Biochemist: The target is a leucine-rich repeat domain-containing protein from Treponema sp.: ISVLGNEELPVNHLEFIRCPKLEDLEEFPSKFPNLTYLKFDHCKNIKDYSPLAKLKNLEELHIFESAPIADFSFLREMEKLSSVRIFKTKVIASDTTILDEIPAKVELCLTD

The starting binder is a nanobody, numbered sequentially along its chain: EVQLVESGGGLVQAGGSLRLSCVASGIIIEEHLMAWYRQPPGNERDWVATIKGGILAYADSVKGRFTVSRDNAKNTLYLQMNSLEPEDTATYYCWDENNKIWGQGTLVTVSS

The predicted pose of the binder on its target:
Amino acid sequence: ISVLGNEELPVNHLEFIRCPKLEDLEEFPSKFPNLTYLKFDHCKNIKDYSPLAKLKNLEELHIFESAPIADFSFLREMEKLSSVRIFKTKVIASDTTILDEIPAKVELCLTD
Amino acid sequence: EVQLVESGGGLVQAGGSLRLSCVASGIIIEEHLMAWYRQPPGNERDWVATIKGGILAYADSVKGRFTVSRDNAKNTLYLQMNSLEPEDTATYYCWDENNKIWGQGTLVTVSS
Repeated sequence: ISVLGNEELPVNHLEFIRCPKLEDLEEFPSKFPNLTYLKFDHCKNIKDYSPLAKLKNLEELHIFESAPIADFSFLREMEKLSSVRIFKTKVIASDTTILDEIPAKVELCLTD
Repeated sequence: EVQLVESGGGLVQAGGSLRLSCVASGIIIEEHLMAWYRQPPGNERDWVATIKGGILAYADSVKGRFTVSRDNAKNTLYLQMNSLEPEDTATYYCWDENNKIWGQGTLVTVSS
């Protein structure tokens, strides 16, 4: 995360592409409080997506070919979220009813 | 000697596209934090996009329209600019954060 170097930049749109070293998202809300767009692509080692719940300004979340999703409850707290795209990413969550209940447009392409 | 040489600017109609290139010598851009900045006429230089490894970050004003990338074999940084607006008119600069070096810039003019 600190690899961006300059914390003064107004980062609203952030993408991680083929970042196997990315495992822990706990610092994301404090490092990127103004994010509106976040994408993970081939980020296979993310341990827990729940810290994303604190990104209160996020409008778009894209999870593409990345670590499995074990729980969707973090989406309930993301009030500005308008689009969620989960493509080619394993969903091991037992409860997916949240995806039908949030106002965001949800696009899923599940792989088992 | 470190040099960054931008090219690809020009006159384009609103809604059009351009791809800017920044050819680097004296460094290996894959190992560096590289960025695009732009300076609108009569204004200060503004951050546009950053790339380091697999991490891409964008300013809010260009998200969804601009894509930063690189070709490591050609040691070249790119900025793909789509859906151009007159407000995108500026001189675009390549920046090497590690060495604090600017390119000479390439002018983009977007007409309505």

Where do they meet?

Structural biologist: The structures are computed, and every change in binding is a prediction rather than a measurement. The nanobody's CDR2 runs alongside a target strand, with binder G54, L56 and Y58 making backbone hydrogen bonds to target I17, E15 and H13, respectively. Binder L33, K52 and I55 cover a patch formed by target V3, L4 and F16, while A57 touches target V11. From the framework, W47 rests on target L9, P10 and V11, and D60 and K63 reach target N12, H13 and T36.

Biochemist: Each round makes swaps in the parent, the best binder so far. Is G54S with I55R an upgrade?

Structural biologist: No, a large predicted downgrade. Binder G54 bonds to target I17 and I55 lies against target L4 and F16, but the variant has no reliable pose. Arginine plausibly suits that greasy patch poorly, though serine may share the blame.

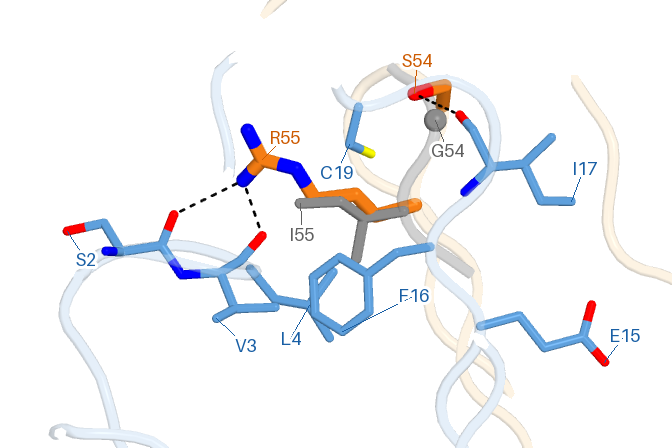
G54S and I55R near target L4, F16 and I17, with old side chains gray, new ones orange and target residues blue. Throughout, dashed lines are the polar contacts of just the one model drawn; some don't hold up in repeat predictions, and the text doesn't count them.

Biochemist: What do G54I and Y58S do to binding?

Structural biologist: Decline, and a steep one, as modelled. No convincing pose emerges. Isoleucine may crowd the backbone pairing with target I17, while serine removes the ring that lies on target H13.

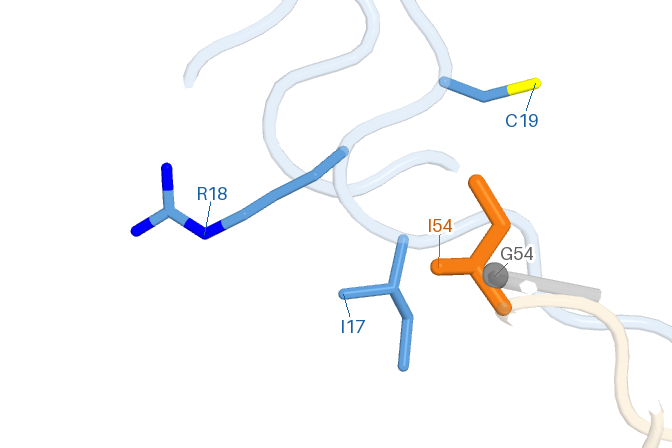
G54I near target I17, R18 and C19.

Biochemist: Stronger or weaker with I55L and L56V?

Structural biologist: Much weaker, by prediction, with no dependable pose. The parent's side chains touch target L4, F16 and E15. Both replacements remain hydrophobic, so I suspect shape matters here.

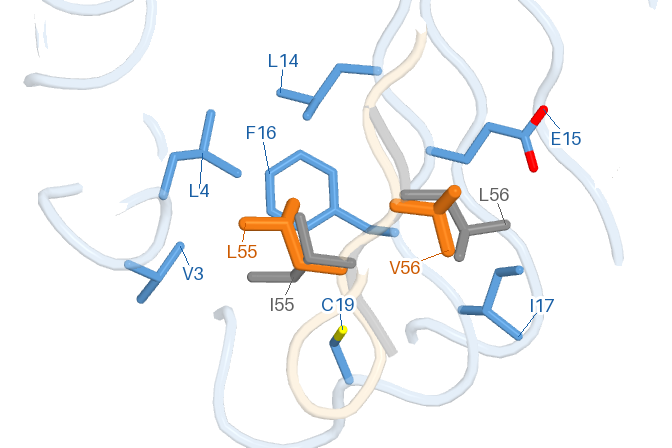
I55L and L56V near target L4, E15 and F16.

Biochemist: Is K52Y with G54H an upgrade?

Structural biologist: No, a major computed downgrade. Rings replace the lysine against target V3 and the glycine beside target I17. They may be too bulky, but the pose is too uncertain to tell.

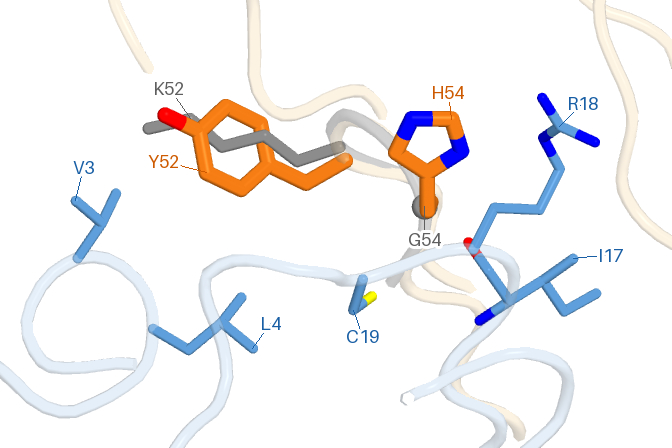
K52Y and G54H near target V3 and I17.

Biochemist: A verdict on G54E with Y58L?

Structural biologist: Decline, predicted to be severe. Both positions pair with the target strand, at I17 and H13, and the variant finds no clear placement. Every failed swap of binder G54 has had a partner, so its role remains an inference.

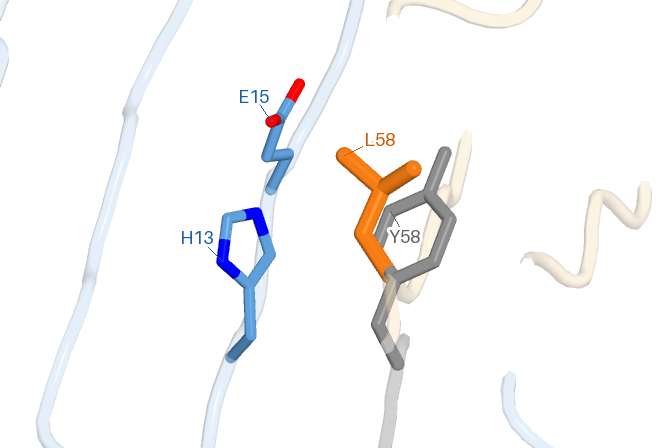
Y58L near target H13 and E15.

Biochemist: Does K52E with Y58D bind more strongly or more weakly?

Structural biologist: More strongly, in the prediction, so this becomes the parent. Binder D58 keeps the backbone bond and packing with target H13 and adds a backbone bond to target N12. Binder E52 only grazes target I1, S2 and V3, and I55 loses target L4. Fuller strand pairing may help, but neither swap is isolated.

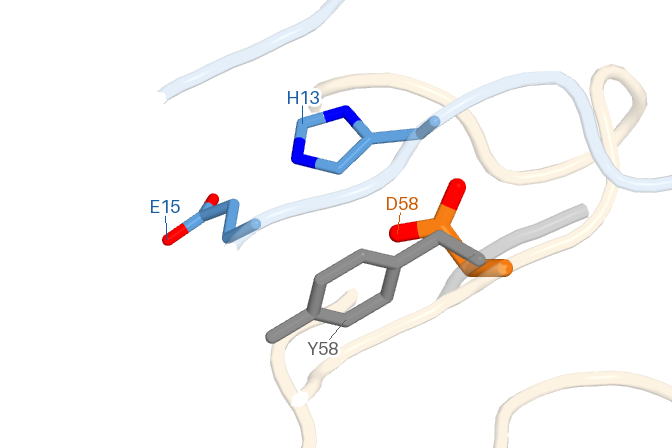
Y58D near target H13 and E15.

Biochemist: Is D58Y with A59E an upgrade?

Structural biologist: No, a predicted downgrade. Binder Y58 keeps aspartate's contacts, E59 skims target P10 and N12 as alanine does, and K63 gains packing on target H13. These contacts don't explain the loss.

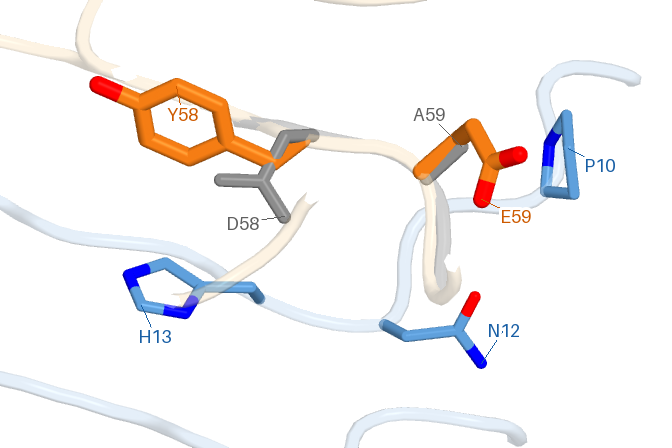
D58Y and A59E near target P10, N12 and H13.

Biochemist: How would you sum up D58H with A59T?

Structural biologist: A decline in computed binding. Binder H58 holds target H13 but drops the backbone bond to N12, and T59 still makes little contact. Binder A57 also leaves target V11. Those losses may outweigh new packing of binder L56 on target I17 and K63 on target H13.

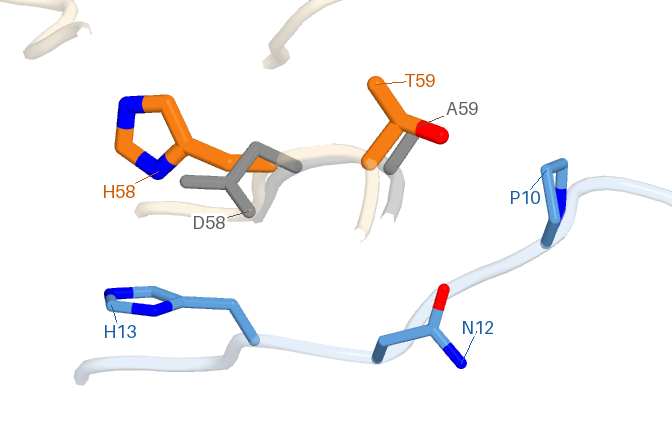
D58H and A59T near target P10, N12 and H13.

Biochemist: Stronger or weaker for G54S with L56E?

Structural biologist: Far weaker, as predicted, and without a trustworthy pose. Binder L56 lies against target E15, so glutamate there could bring like charges together. Losing the glycine is another suspect.

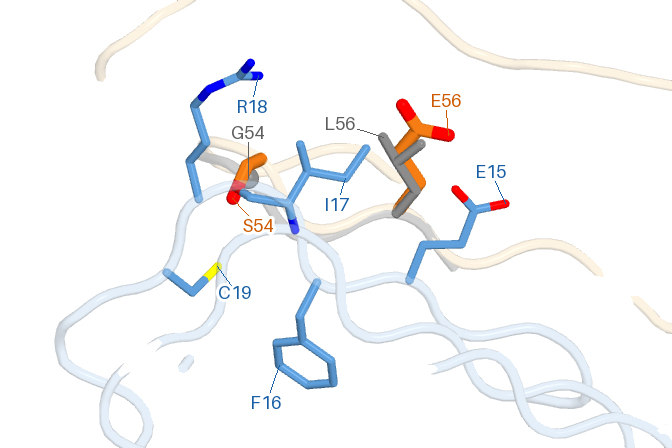
G54S and L56E, overlaid on the parent's pose, near target E15 and I17.

Biochemist: Would I55K with L56E be an upgrade?

Structural biologist: No, a sharp modelled downgrade, with no settled pose. In this parent, binder I55 touches target I1 and F16. Lysine would put charge on that nonpolar surface, while glutamate again risks repelling target E15.

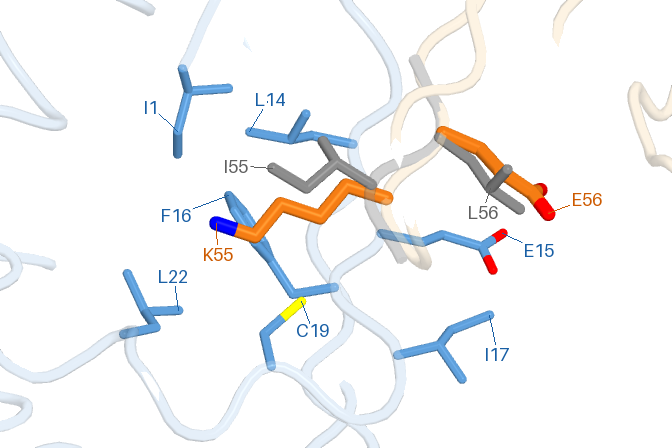
I55K and L56E, overlaid on the parent's pose, near target I1, E15 and F16.

Biochemist: Your word for L33I with A57V?

Structural biologist: Decline, a large one in the prediction, which cannot place the binder with confidence. Binder L33 only brushes target S2 and V3, whereas A57 sits against target V11. Valine's branch may not fit there.

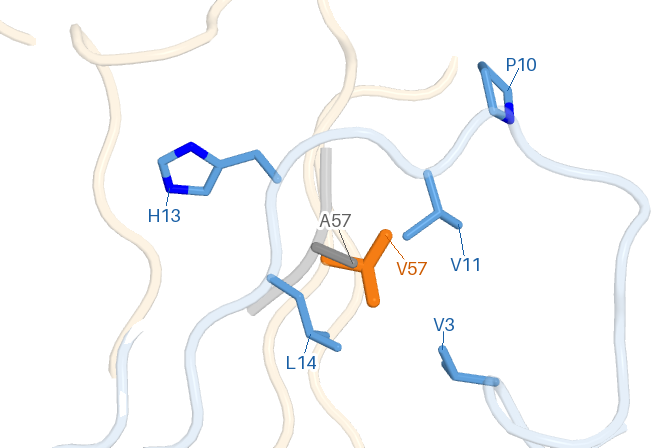
A57V near target V3, V11 and L14.

Biochemist: Is L33I with G54D stronger or weaker?

Structural biologist: Predicted to be much weaker, again with no firm pose. Aspartate adds bulk and charge beside target I17, where glycine's flexibility may help the backbone pair. But L33I appears in both of these latest failures, so it could contribute.

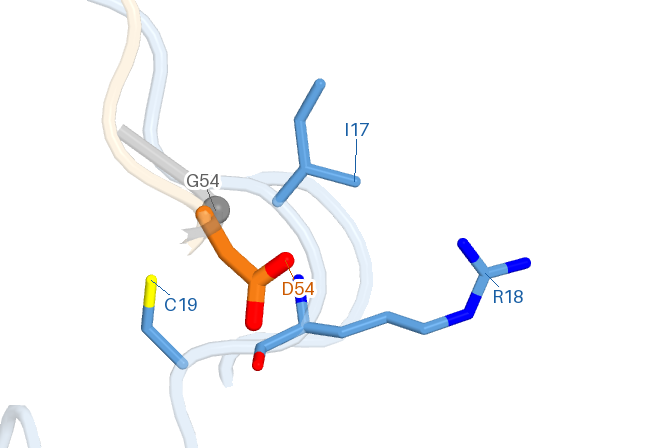
G54D near target I17, R18 and C19.

Biochemist: Is L33S with D58Y an upgrade?

Structural biologist: Yes, a large predicted upgrade, and the new parent. Binder S33 makes no lasting target contact, and Y58 keeps aspartate's contacts with target N12 and H13. The gains lie elsewhere: binder E52 and I55 settle onto target L4, and K63 hydrogen-bonds to target N12.

D58Y loses ground when paired with A59E, so its partner matters. Perhaps the smaller serine lets CDR2 close onto L4, though L33S never appears alone.

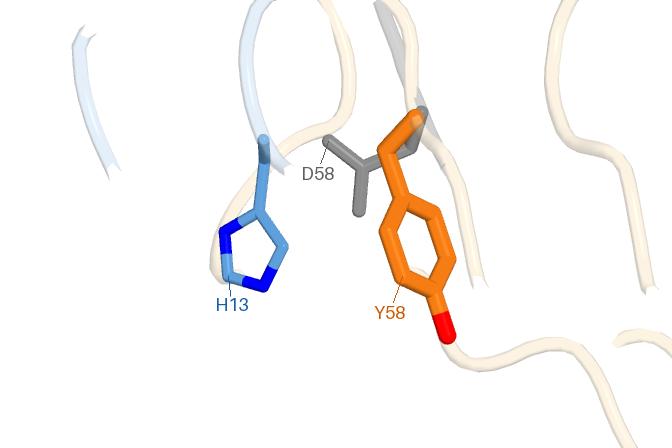
D58Y beside target H13.

Biochemist: G54H with A59L?

Structural biologist: Decline, computed to be drastic, leaving no credible pose. Binder A59 hardly reaches target P10 and N12, so disturbing G54's pairing with target I17 seems the likelier cause.

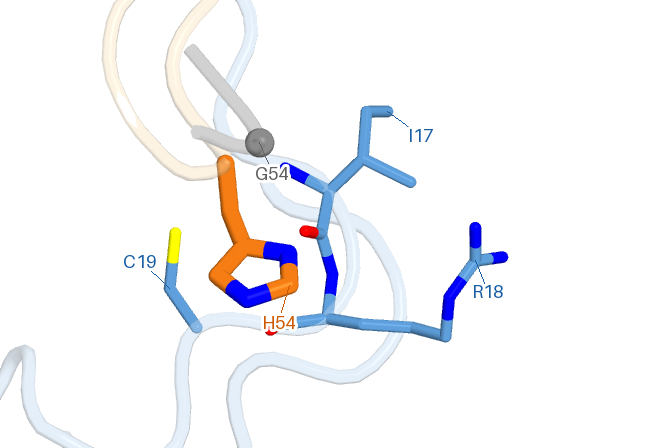
G54H near target I17, R18 and C19.

Biochemist: Stronger or weaker with I55L and Y58A?

Structural biologist: Much weaker, the prediction says. Binder L55 keeps target V3, L4 and F16 and adds L14, while A58 retains tyrosine's backbone bonds and contact with target H13.

Around them, binder E52 trades packing on target L4 for a hydrogen bond to target S2, and binder D60 and K63 lose their hydrogen bonds to target N12. Fresh contacts with target V3 and I17 apparently cannot compensate.

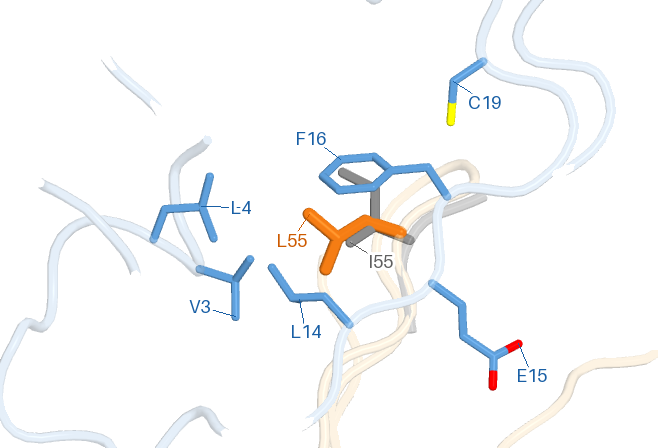
I55L near target V3, L4, L14 and F16.

Biochemist: Is Y58N with A59S an upgrade?

Structural biologist: No, a modelled downgrade. Both positions keep their contacts, but binder E52, I55 and A57 lose their packing on target L4, V3 and V11, respectively. Binder T50 and A57 pick up target V3, and D60 gains a backbone bond to target P10. I infer that the rearranged fit is poorer.

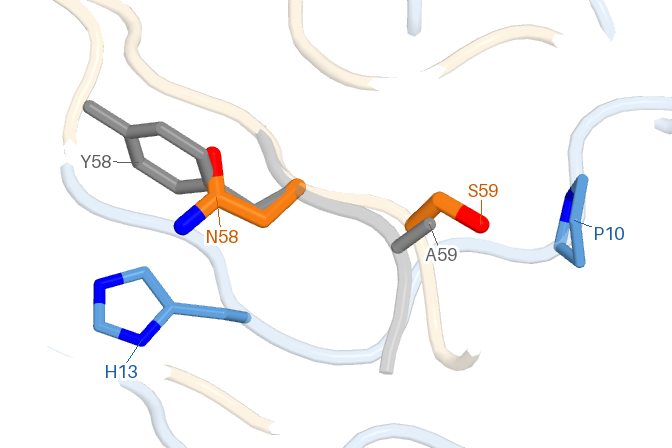
Y58N and A59S near target P10 and H13.

Biochemist: A word for L56M with A57Y?

Structural biologist: Decline, expected to be heavy, with the pose unresolved. Methionine replaces the leucine against target E15, and tyrosine needs much more room than alanine against target V11. Crowding at 57 would also fit the A57V result.

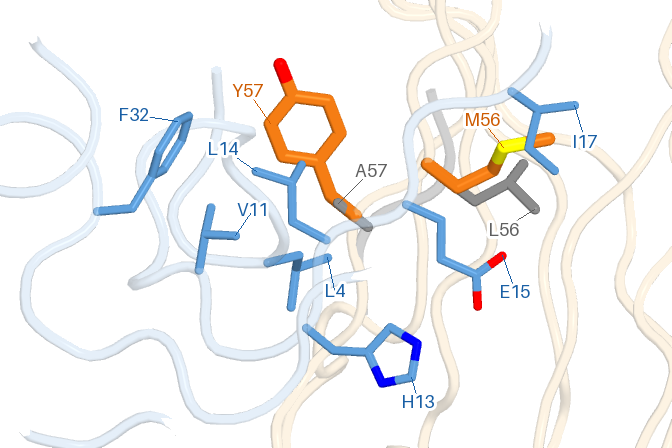
L56M and A57Y near target V11, H13 and E15.

Biochemist: Does I55R with L56A come out stronger or weaker?

Structural biologist: Far weaker in the computation, which gives no reliable placement. Arginine brings charge to target V3, L4 and F16, and alanine shortens the side chain covering target E15. Either could be costly.

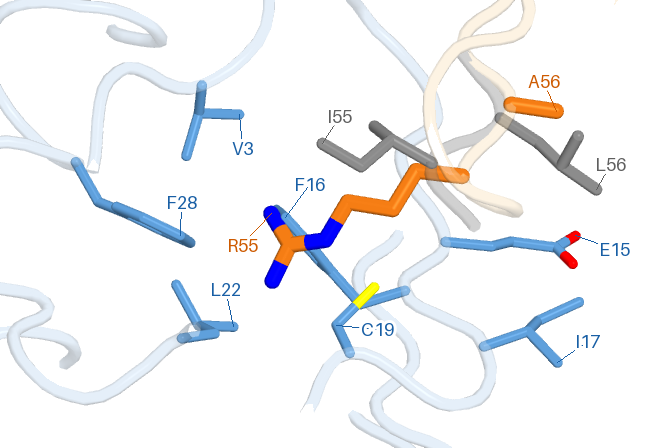
I55R and L56A, overlaid on the parent's pose, near target V3, E15 and F16.

Biochemist: Is I29V with L56Y an upgrade?

Structural biologist: Yes, a predicted upgrade, and it is kept. Binder Y56 preserves the backbone bond to target E15 but packs against I17 instead of E15. A nonpolar neighbour plausibly suits the ring. Position 29 has no persistent target contact before or after, though an indirect effect remains possible.

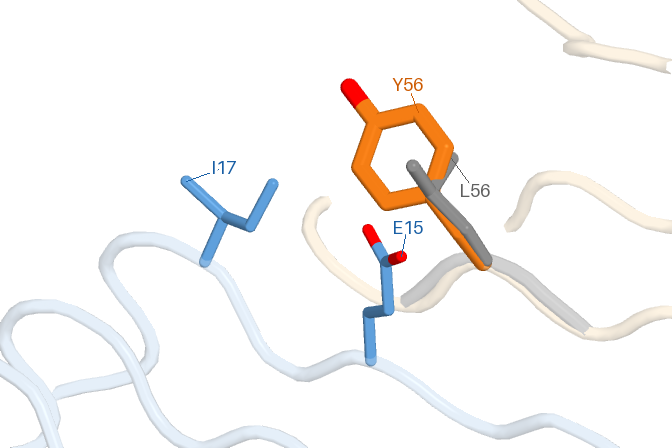
L56Y near target E15 and I17.

Biochemist: Which design comes out best overall?

Structural biologist: That one, carrying I29V, L33S, K52E and L56Y, with Y58 restored. It is predicted to bind far better than the start, with a confidently modelled interface. Its sequence is: EVQLVESGGGLVQAGGSLRLSCVASGIIVEEHSMAWYRQPPGNERDWVATIEGGIYAYADSVKGRFTVSRDNAKNTLYLQMNSLEPEDTATYYCWDENNKIWGQGTLVTVSS

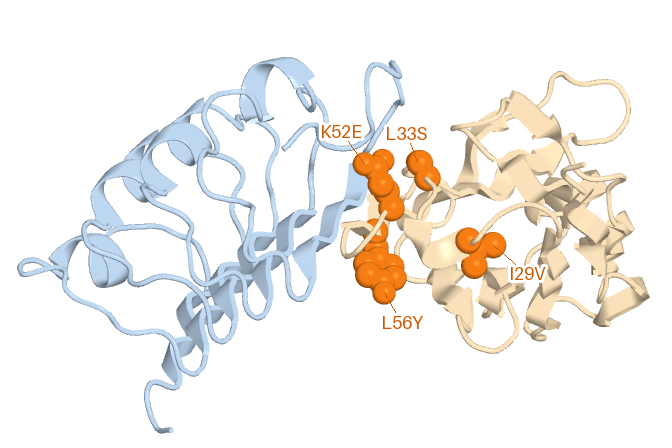
The final complex, with the target pale blue, the binder pale orange and side chains that differ from the start as orange spheres.

Biochemist: So what does this target want from a binder?

Structural biologist: The predictions favor backbone pairing of binder 54, 56 and 58 with target I17, E15, H13 and N12. They favor glycine at 54, isoleucine at 55 against target V3, L4 and F16, tyrosine at 56 over target I17, and little alanine at 57 against target V11. Position 58 accommodates tyrosine or aspartate, depending on accompanying swaps.

On one flank, the favored design has a small serine at 33, with T50 and E52 on target L4, whose backbone also hydrogen-bonds to E52. On the other, binder W47 covers target L9, P10 and V11, while D60 and K63 hydrogen-bond to target N12. Those framework residues are never varied.

The predictions argue against replacing G54, I55 or A59, against bulk at 57, and against acidic or smaller side chains at 56. Since every swap comes with a partner, each of these warnings is an inference.